Interviewer: How does a nanobody grip a surface where acidic side chains, hydrophobic ones and open backbone lie close together? That is the problem at this site on Corynebacterium acyl carrier protein.

The target is: MSNDFSAQLQARFQGAQPRNDSPEPSDVYGKLTQLISKVTGITEGLERDARFEDLGVASLDFIELTVRAEDEFKVRLEEETMAEISTIGELVNYVEEHQ

The starting nanobody is: EVQLVESGGGLVQAGGSLRLFCAASGFTNNSFSIAWLRQAPGKRREWVADILYEGIAAYADSVKDRFTISRDNAKNTVSLQMNSLKPEDTAIYFCARAGGVGGLFLAPNVSLYKYWGQGTQVTVSS

Predicted starting complex, target first:
């Protein structure tokens, strides 16, 4: 009973998992909130019902976010569309519907 | 509730100057653009000028070099300095803000505007 083999195997299998060092989100919400954080530096309050106006996003950062989102998701974010979008969740839904 | 109130309209001779003011209240943050639009008699509303919170501005070609938009973020006011006025500038002038995240852009398309003031009349006599 002096053999701690299970603990050694568990540590070995954990260390052997071939995962990247930077987990990438797989859904539009995760990808979009990561992009928002990268462009704006905002890391909290990125809930689906969060309004962009309340997050304090600078206009130039939002323009950059829009360009990057169009490129990443292969969607068009026309001014008319964006005038109907107020929250993160609404933008996520639009992207999901138009990919 | 959001409110936009224009002032400063009036009658002026061609070649003269006039300054319009827009007082904004009820918005939840300071990251919105405010635009001036106008409606001449018998014409559709047209976008005239717009200004971001950071002070970056854009102008319709018809007023470029004659009009200057500016804002005072501490007072939540936007103004439009109109120089070298022409009879063609005769219109009701509105300040307005786009819906949704459109308030974070310069938004030259009239159809995007959701919040409007009552308007102020500018009449330029020949």
């Amino acid at each position: 009973m002096s053999n701690d083999f299970s603990a050694q195997l568990q540590a070995r299998f954990q260390g052997a998992q071939p995962r990247n060092d930077s987990p990438e989100p797989s859904d539009v919400y995760g990808k979009l909130t990561q992009l928002i954080s990268k462009v704006t530096g905002i890391t909290e309050g990125l809930e689906r019902d969060a309004r962009f106006e309340d997050l304090g996003v600078a206009s130039l950062d939002f323009i950059e976010l829009t360009v990057r989102a169009e490129d990443e998701f292969k969607v068009r974010l026309e001014e008319e569309t964006m005038a109907e979008i107020s929250t993160i969740g609404e933008l996520v839904n639009y992207v999901e519907e138009h990919q | 509730e959001v409110q936009l109130v224009e002032s400063g309209g009036g009658l002026v001779q061609a070649g003269g100057s006039l300054r319009l003011f827009c007082a904004a209240s009820g918005f939840t943050n300071n990251s919105f653009s405010i635009a001036w639009l106008r409606q001449a008699p018998g014409k559709r509303r047209e976008w005239v000028a717009d200004i971001l919170y950071e002070g970056i501005a854009a102008y319709a070609d018809s007023v470029k070099d004659r009009f200057t938009i500016s804002r005072d973020n501490a007072k939540n006011t936007v103004s439009l300095q109109m120089n070298s006025l022409k009879p063609e500038d005769t219109a009701i002038y509105f300040c307005a803000r786009a819906g949704g995240v459109g308030g974070l852009f310069l938004a030259p398309n009239v159809s995007l505007y959701k919040y409007w003031g009552q308007g102020t009349q500018v009449t330029v006599s020949s």

Designer: Its binding loops, the CDRs, have to deal with each kind of chemistry. Every structure and binding outcome here comes from computation, not experiment. Residues are numbered sequentially along each chain, not by an antibody scheme.

Interviewer: Take Leu52Tyr in CDR2, where the leucine rests against target Ser59.

Designer: Predicted binding is reduced. The variant cannot be placed reliably on the target, so no contacts explain why. The starting sequence remains the working design.

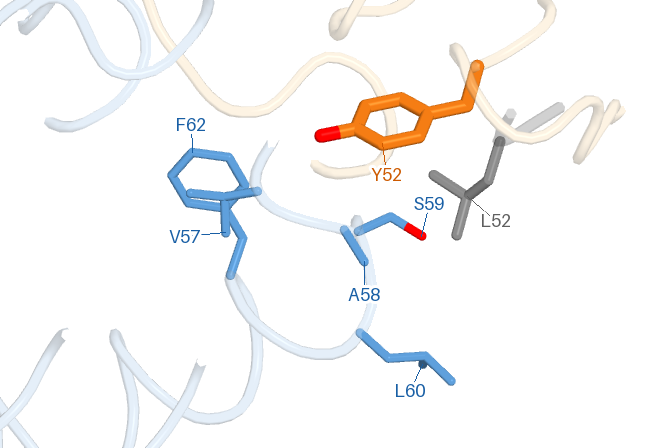
Leu52Tyr near target Ser59, Leu60 and Phe62, with the old side chain gray, the new one orange and target residues blue. The close-ups each come from a single predicted structure, whose polar contacts are dashed; the text counts only contacts that most of the models share.

Interviewer: What about Gly99Trp in CDR3? The glycine only grazes target Met82 and Ala83.

Designer: It ranks lower and is dropped, again without a dependable model of the complex. The loop may need glycine's small size or flexibility.

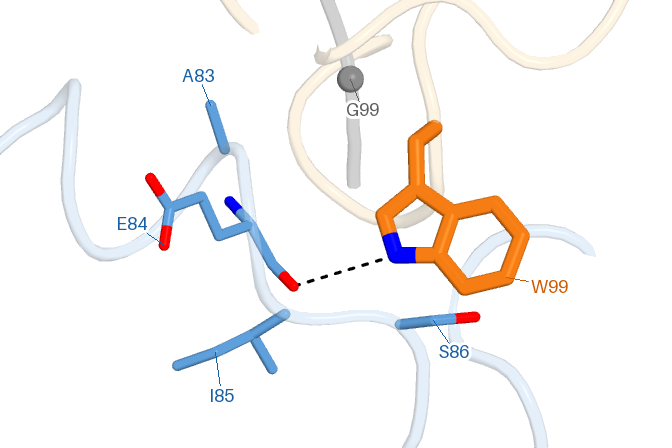
Gly99Trp beside target Ala83, Glu84, Ile85 and Ser86.

Interviewer: Leu104 in CDR3 touches target Phe62, and its backbone hydrogen-bonds to Ser59. How does Leu104Tyr fare?

Designer: Predicted binding is greatly improved, and this becomes the working design. The tyrosine lies against target Val57, Ala58, Ser59 and Phe62 and hydrogen-bonds to the backbone of Phe52 and Glu53. Binder Glu54 and Val101 gain contacts too. The flat ring probably fills this space better than branched leucine.

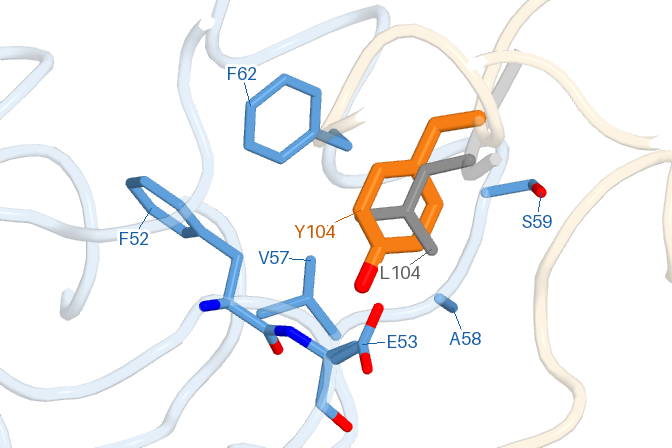
Leu104Tyr among target Phe52, Glu53, Val57, Ala58, Ser59 and Phe62.

Interviewer: And Val101Phe? This CDR3 valine nestles among target Phe52, Phe62, Met82 and Ile85, pairing backbone to backbone with Met82 and Ile85.

Designer: It ranks far lower, so valine stays. Phenylalanine keeps the same partners, but binder Phe105 loses target Ile63 and Thr66, and binder Glu54 loses its bond to target Leu60. The larger group seems to fit only by displacing other parts of the interface.

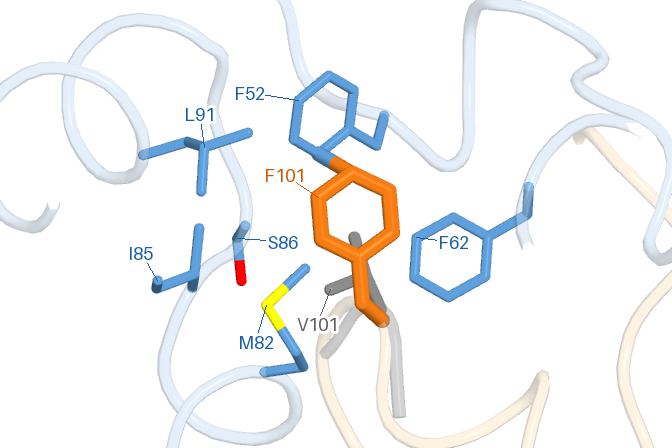
Val101Phe among target Phe52, Phe62, Met82 and Ile85.

Interviewer: Next door, Gly102 shares a backbone hydrogen bond with target Met82. What does Gly102Ala do?

Designer: Predicted binding is improved, and the swap joins the working design. The bond persists, while alanine also touches target Met82 and Ala83. Its methyl likely adds hydrophobic contact without disturbing the loop.

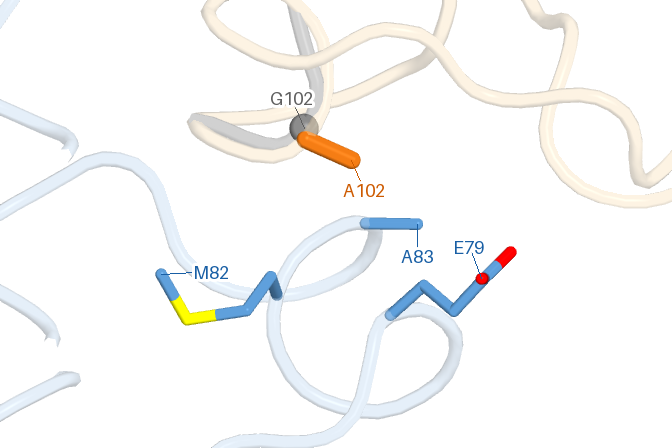
Gly102Ala beside target Glu79, Met82 and Ala83.

Interviewer: Binder Tyr104 now contacts target Phe52, Ser59 and Phe62, its backbone bonded to Ser59. What happens with Tyr104Arg?

Designer: The variant ranks far lower, and tyrosine is kept. Arginine touches target Phe62 and bonds to the Val57 backbone, while binder Glu54 loses hold of target Leu60. A flexible, charged chain is probably a poor substitute for the ring.

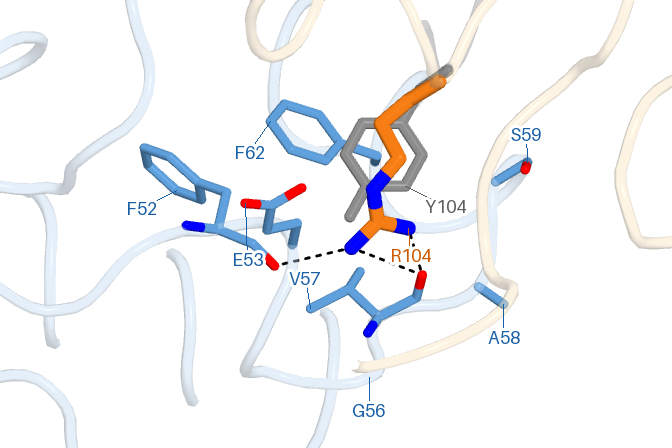
Tyr104Arg near target Phe52, Val57, Ser59 and Phe62.

Interviewer: How about Leu52Asp? At this stage the leucine just brushes target Ser59, Leu60 and Ile63.

Designer: Predicted binding is essentially unchanged, so leucine stays. Aspartate finds no lasting partner. Binder Tyr104 gains a bond to the target backbone and binder Glu54 loses one. Leucine seems to contribute little here, though the tyrosine variant suggests that bulk is unwelcome.

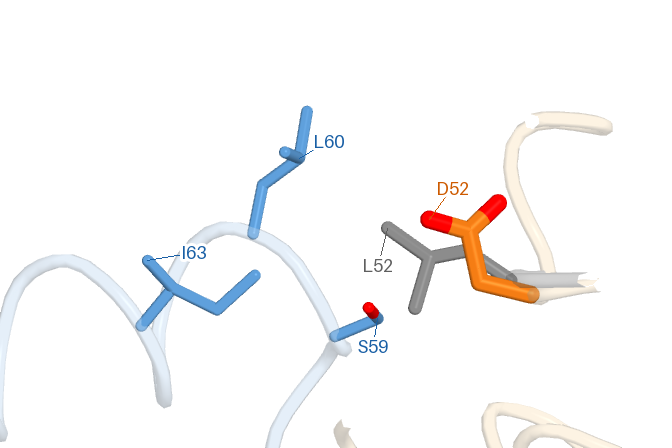
Leu52Asp near target Ser59, Leu60 and Ile63.

Interviewer: Glu54 in CDR2 leans on target Ser59 and Leu60 and bonds to the Leu60 backbone. What comes of Glu54Gln?

Designer: It ranks lower and is set aside. Glutamine still touches target Leu60 but bonds to Ser59 instead, and binder Asn109 loses its bond to target Glu80. A carboxylate may be the better acceptor for that backbone NH.

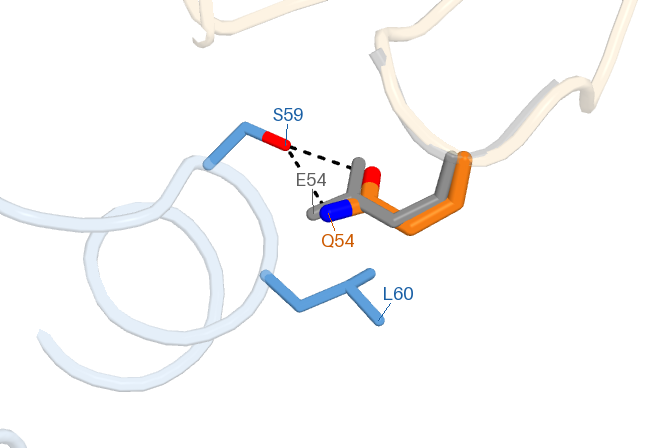
Glu54Gln beside target Ser59 and Leu60.

Interviewer: In CDR1, the backbone of Ser31 bonds to target Ser59. What does Ser31Lys bring?

Designer: It ranks higher and is carried forward. Lysine lies along target Val57 and Ala58, binder Leu52 settles against target Ser59 and Ile63, and binder Tyr104 bonds to the target's Val57 backbone. The longer side chain probably helps by covering this target loop.

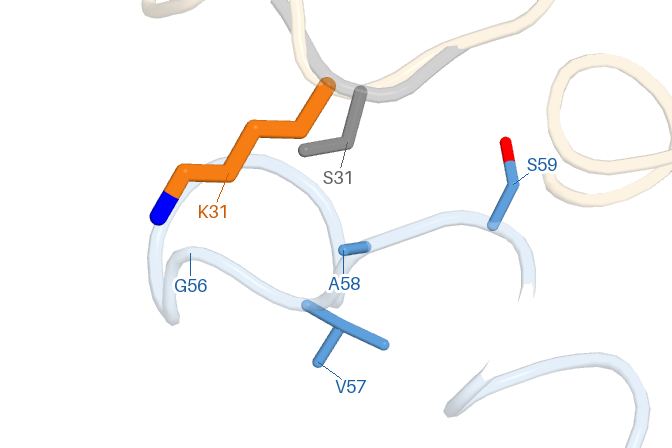
Ser31Lys beside target Gly56, Val57, Ala58 and Ser59.

Interviewer: Binder Tyr104 now meets target Val57, Ala58, Ser59 and Phe62 and bonds to the Glu53 and Val57 backbone. How does Tyr104Trp compare?

Designer: Predicted binding is sharply reduced, so tyrosine remains. Tryptophan touches target Phe52, Glu53, Ala58, Ser59 and Phe62 and keeps the Val57 bond. Those contacts don't explain the drop, but the double ring may be too large to sit comfortably.

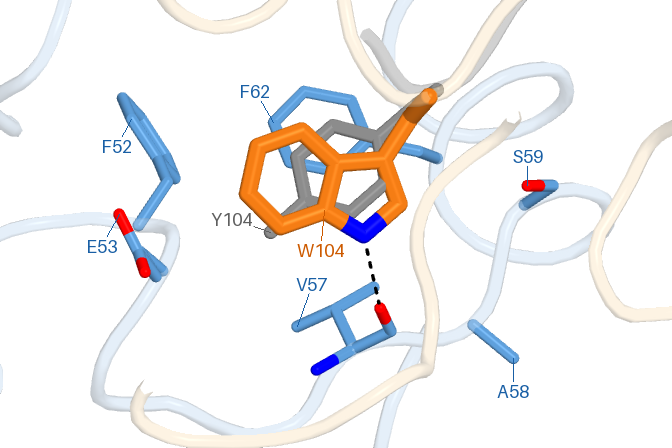
Tyr104Trp among target Phe52, Glu53, Val57, Ala58, Ser59 and Phe62.

Interviewer: And Tyr104Phe, removing the hydroxyl that bonds to target Glu53 and Val57?

Designer: It ranks about level, and the working design keeps tyrosine. Phenylalanine sits against target Phe52, Glu53, Ser59 and Phe62 without those bonds. That suggests the six-membered ring matters more than the hydroxyl.

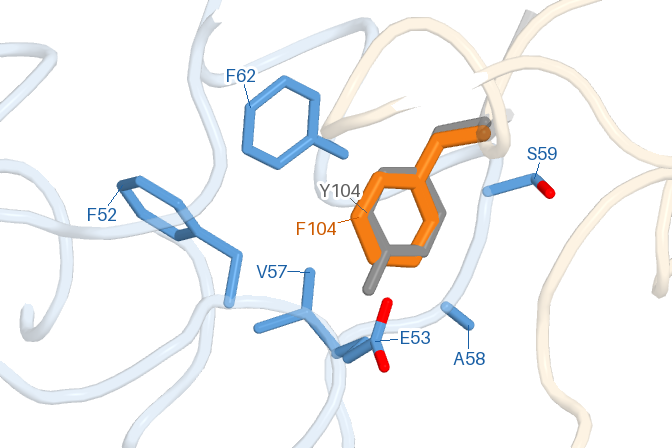
Tyr104Phe among target Phe52, Glu53, Ser59 and Phe62.

Interviewer: Gly100 in CDR3 skims target Met82, Ala83, Ile85 and Ser86. What about Gly100Ser?

Designer: Predicted binding is greatly reduced, and glycine stays. Serine touches target Ala83 and bonds to the backbone of Met82 and Ala83, but binder Val101 loses its own backbone bond to Met82. The hydroxyl may compete for that partner or reshape the loop, so new hydrogen bonds need not be a net gain.

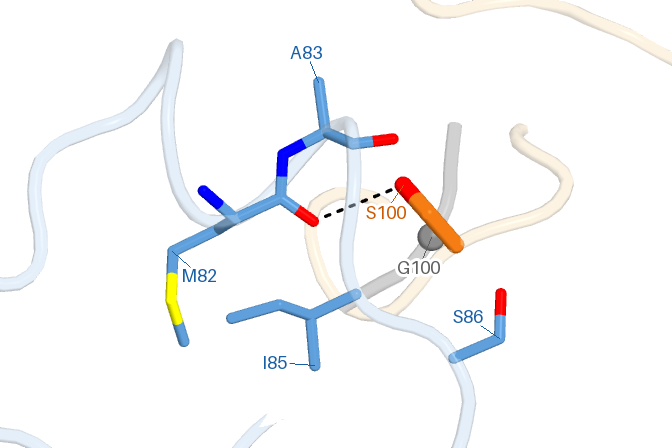
Gly100Ser beside target Met82, Ala83, Ile85 and Ser86.

Interviewer: What if Lys31Leu replaces the lysine lying along target Val57 and Ala58?

Designer: That leaves predicted binding about unchanged, and lysine is retained. Leucine covers target Gly56, Val57 and Ala58, with its backbone bonded to Ser59. Since an uncharged residue does as well, lysine's benefit likely comes from its hydrocarbon stretch more than its charge.

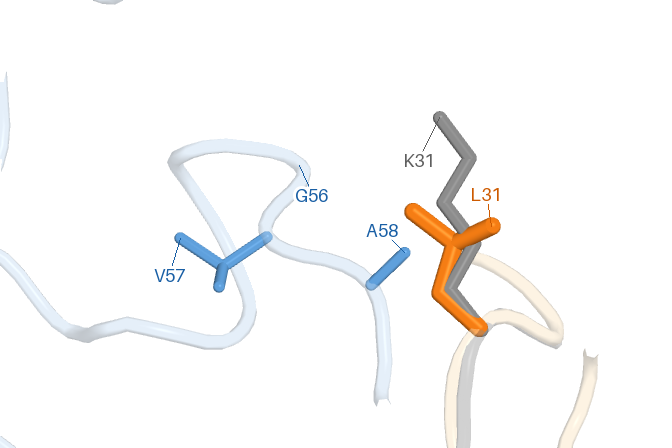
Lys31Leu beside target Gly56, Val57 and Ala58.

Interviewer: Asn29 in CDR1 hydrogen-bonds to the backbone of target Glu53. Where does Asn29Ile rank?

Designer: Far lower, so asparagine is kept. Isoleucine has no stable contact, binder Thr28 loses target Glu53 and Asp54, and binder Lys31 loses target Ala58. The amide's bond appears to hold this part of CDR1 in place.

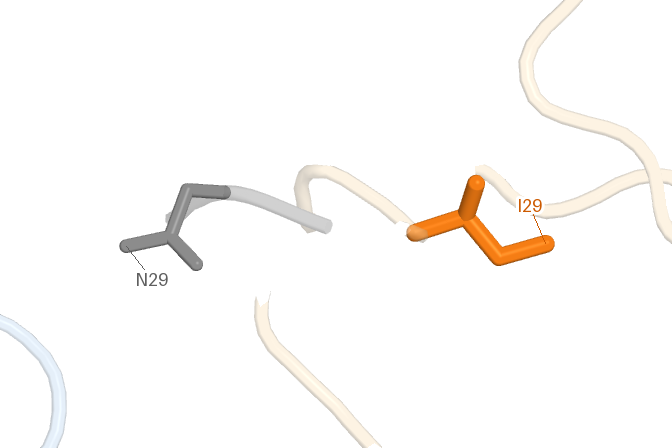
Asn29Ile, with the old binder overlaid on the new pose and no target residue near enough to draw.

Interviewer: Consider Tyr104Ser, replacing the ring that spans target Val57, Ala58, Ser59 and Phe62.

Designer: Predicted binding is much reduced, and the swap is dropped. Serine retains only the contact with target Phe62 and its own backbone's bond to Ser59. It is presumably too small to fill the space.

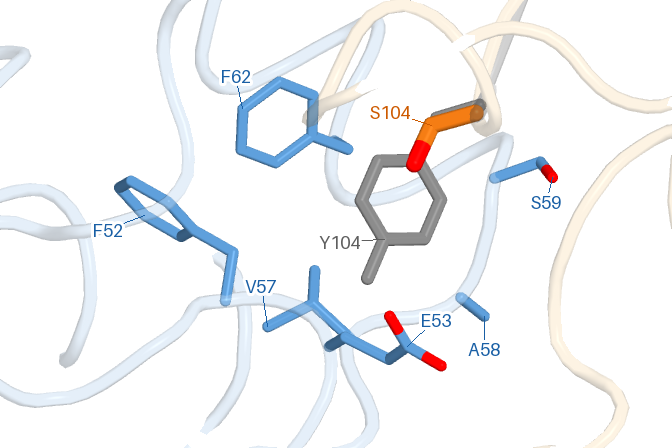
Tyr104Ser near target Val57, Ala58, Ser59 and Phe62.

Interviewer: From those same tyrosine contacts, how does Tyr104Arg do now that the binder has Lys31?

Designer: It again ranks far lower, leaving tyrosine in place. Arginine bonds to the backbone of target Phe52 and Val57 and keeps the Ser59 bond and Phe62 contact, but it does not lie against Val57, Ala58 and Ser59. Hydrogen bonds apparently cannot make up for the ring's fit.

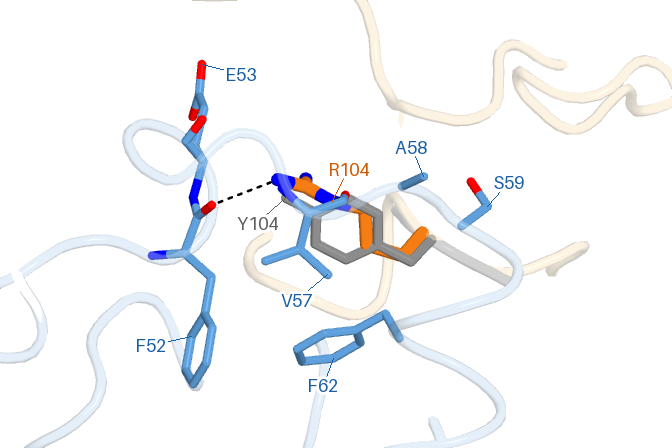
Tyr104Arg among target Phe52, Val57, Ala58, Ser59 and Phe62.

Interviewer: And Phe32Tyr in CDR1, where phenylalanine hardly reaches target Ser59?

Designer: Predicted binding is effectively unchanged, so phenylalanine stays. Tyrosine makes the same faint contact, and its hydroxyl seems to find no partner on the target.

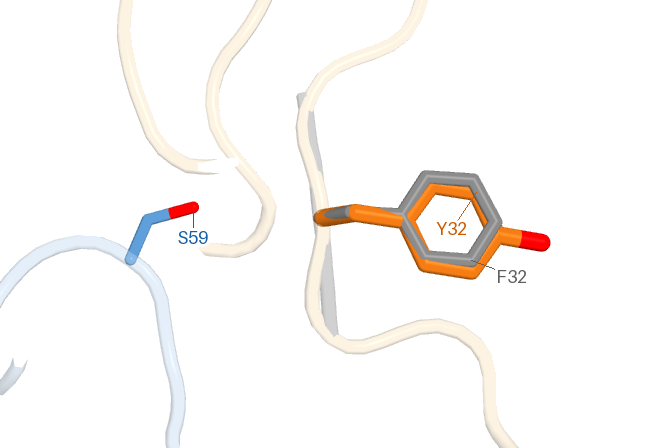
Phe32Tyr near target Ser59.

Interviewer: Which design ranks highest overall?

Designer: The one combining Leu104Tyr, Gly102Ala and Ser31Lys. It ranks far higher than the start, and its interface is predicted with confidence.

Its sequence is: EVQLVESGGGLVQAGGSLRLFCAASGFTNNKFSIAWLRQAPGKRREWVADILYEGIAAYADSVKDRFTISRDNAKNTVSLQMNSLKPEDTAIYFCARAGGVAGYFLAPNVSLYKYWGQGTQVTVSS

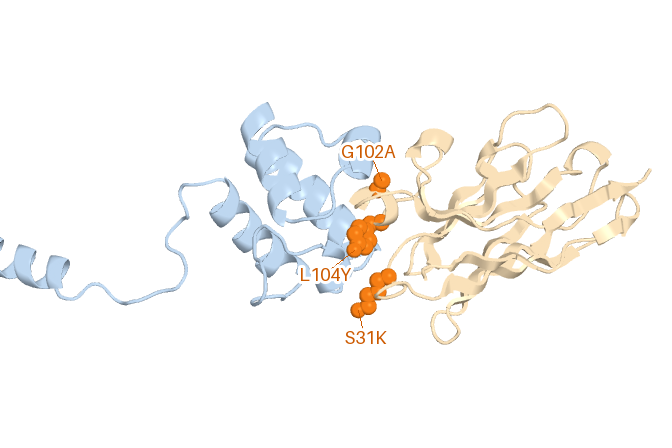
The whole final complex, with the target pale blue, the binder pale orange and the side chains from Ser31Lys, Gly102Ala and Leu104Tyr as orange spheres.

Interviewer: So what does this target want from a binder?

Designer: The predictions favor a closely fitted CDR3 over the hydrophobic patch around target Phe62 and Met82. On the binder, that means glycine at 100, compact valine at 101 and alanine at 102, with the latter two pairing with the target backbone. Position 104 does best with tyrosine or phenylalanine, alongside Phe105, which covers target Phe62, Ile63, Thr66 and Met82.

Around that core, they favor binder Asn29 and Glu54 for hydrogen bonds to the target backbone, and lysine or leucine at 31 to cover target Val57 and Ala58. Binder Arg97 forms a modelled salt bridge with target Glu53, though no swap tests it or Phe105.

They disfavor large rings at binder positions 52, 99 and 101, serine at 100, isoleucine at 29, glutamine at 54, and small, aliphatic, charged or oversized side chains at 104.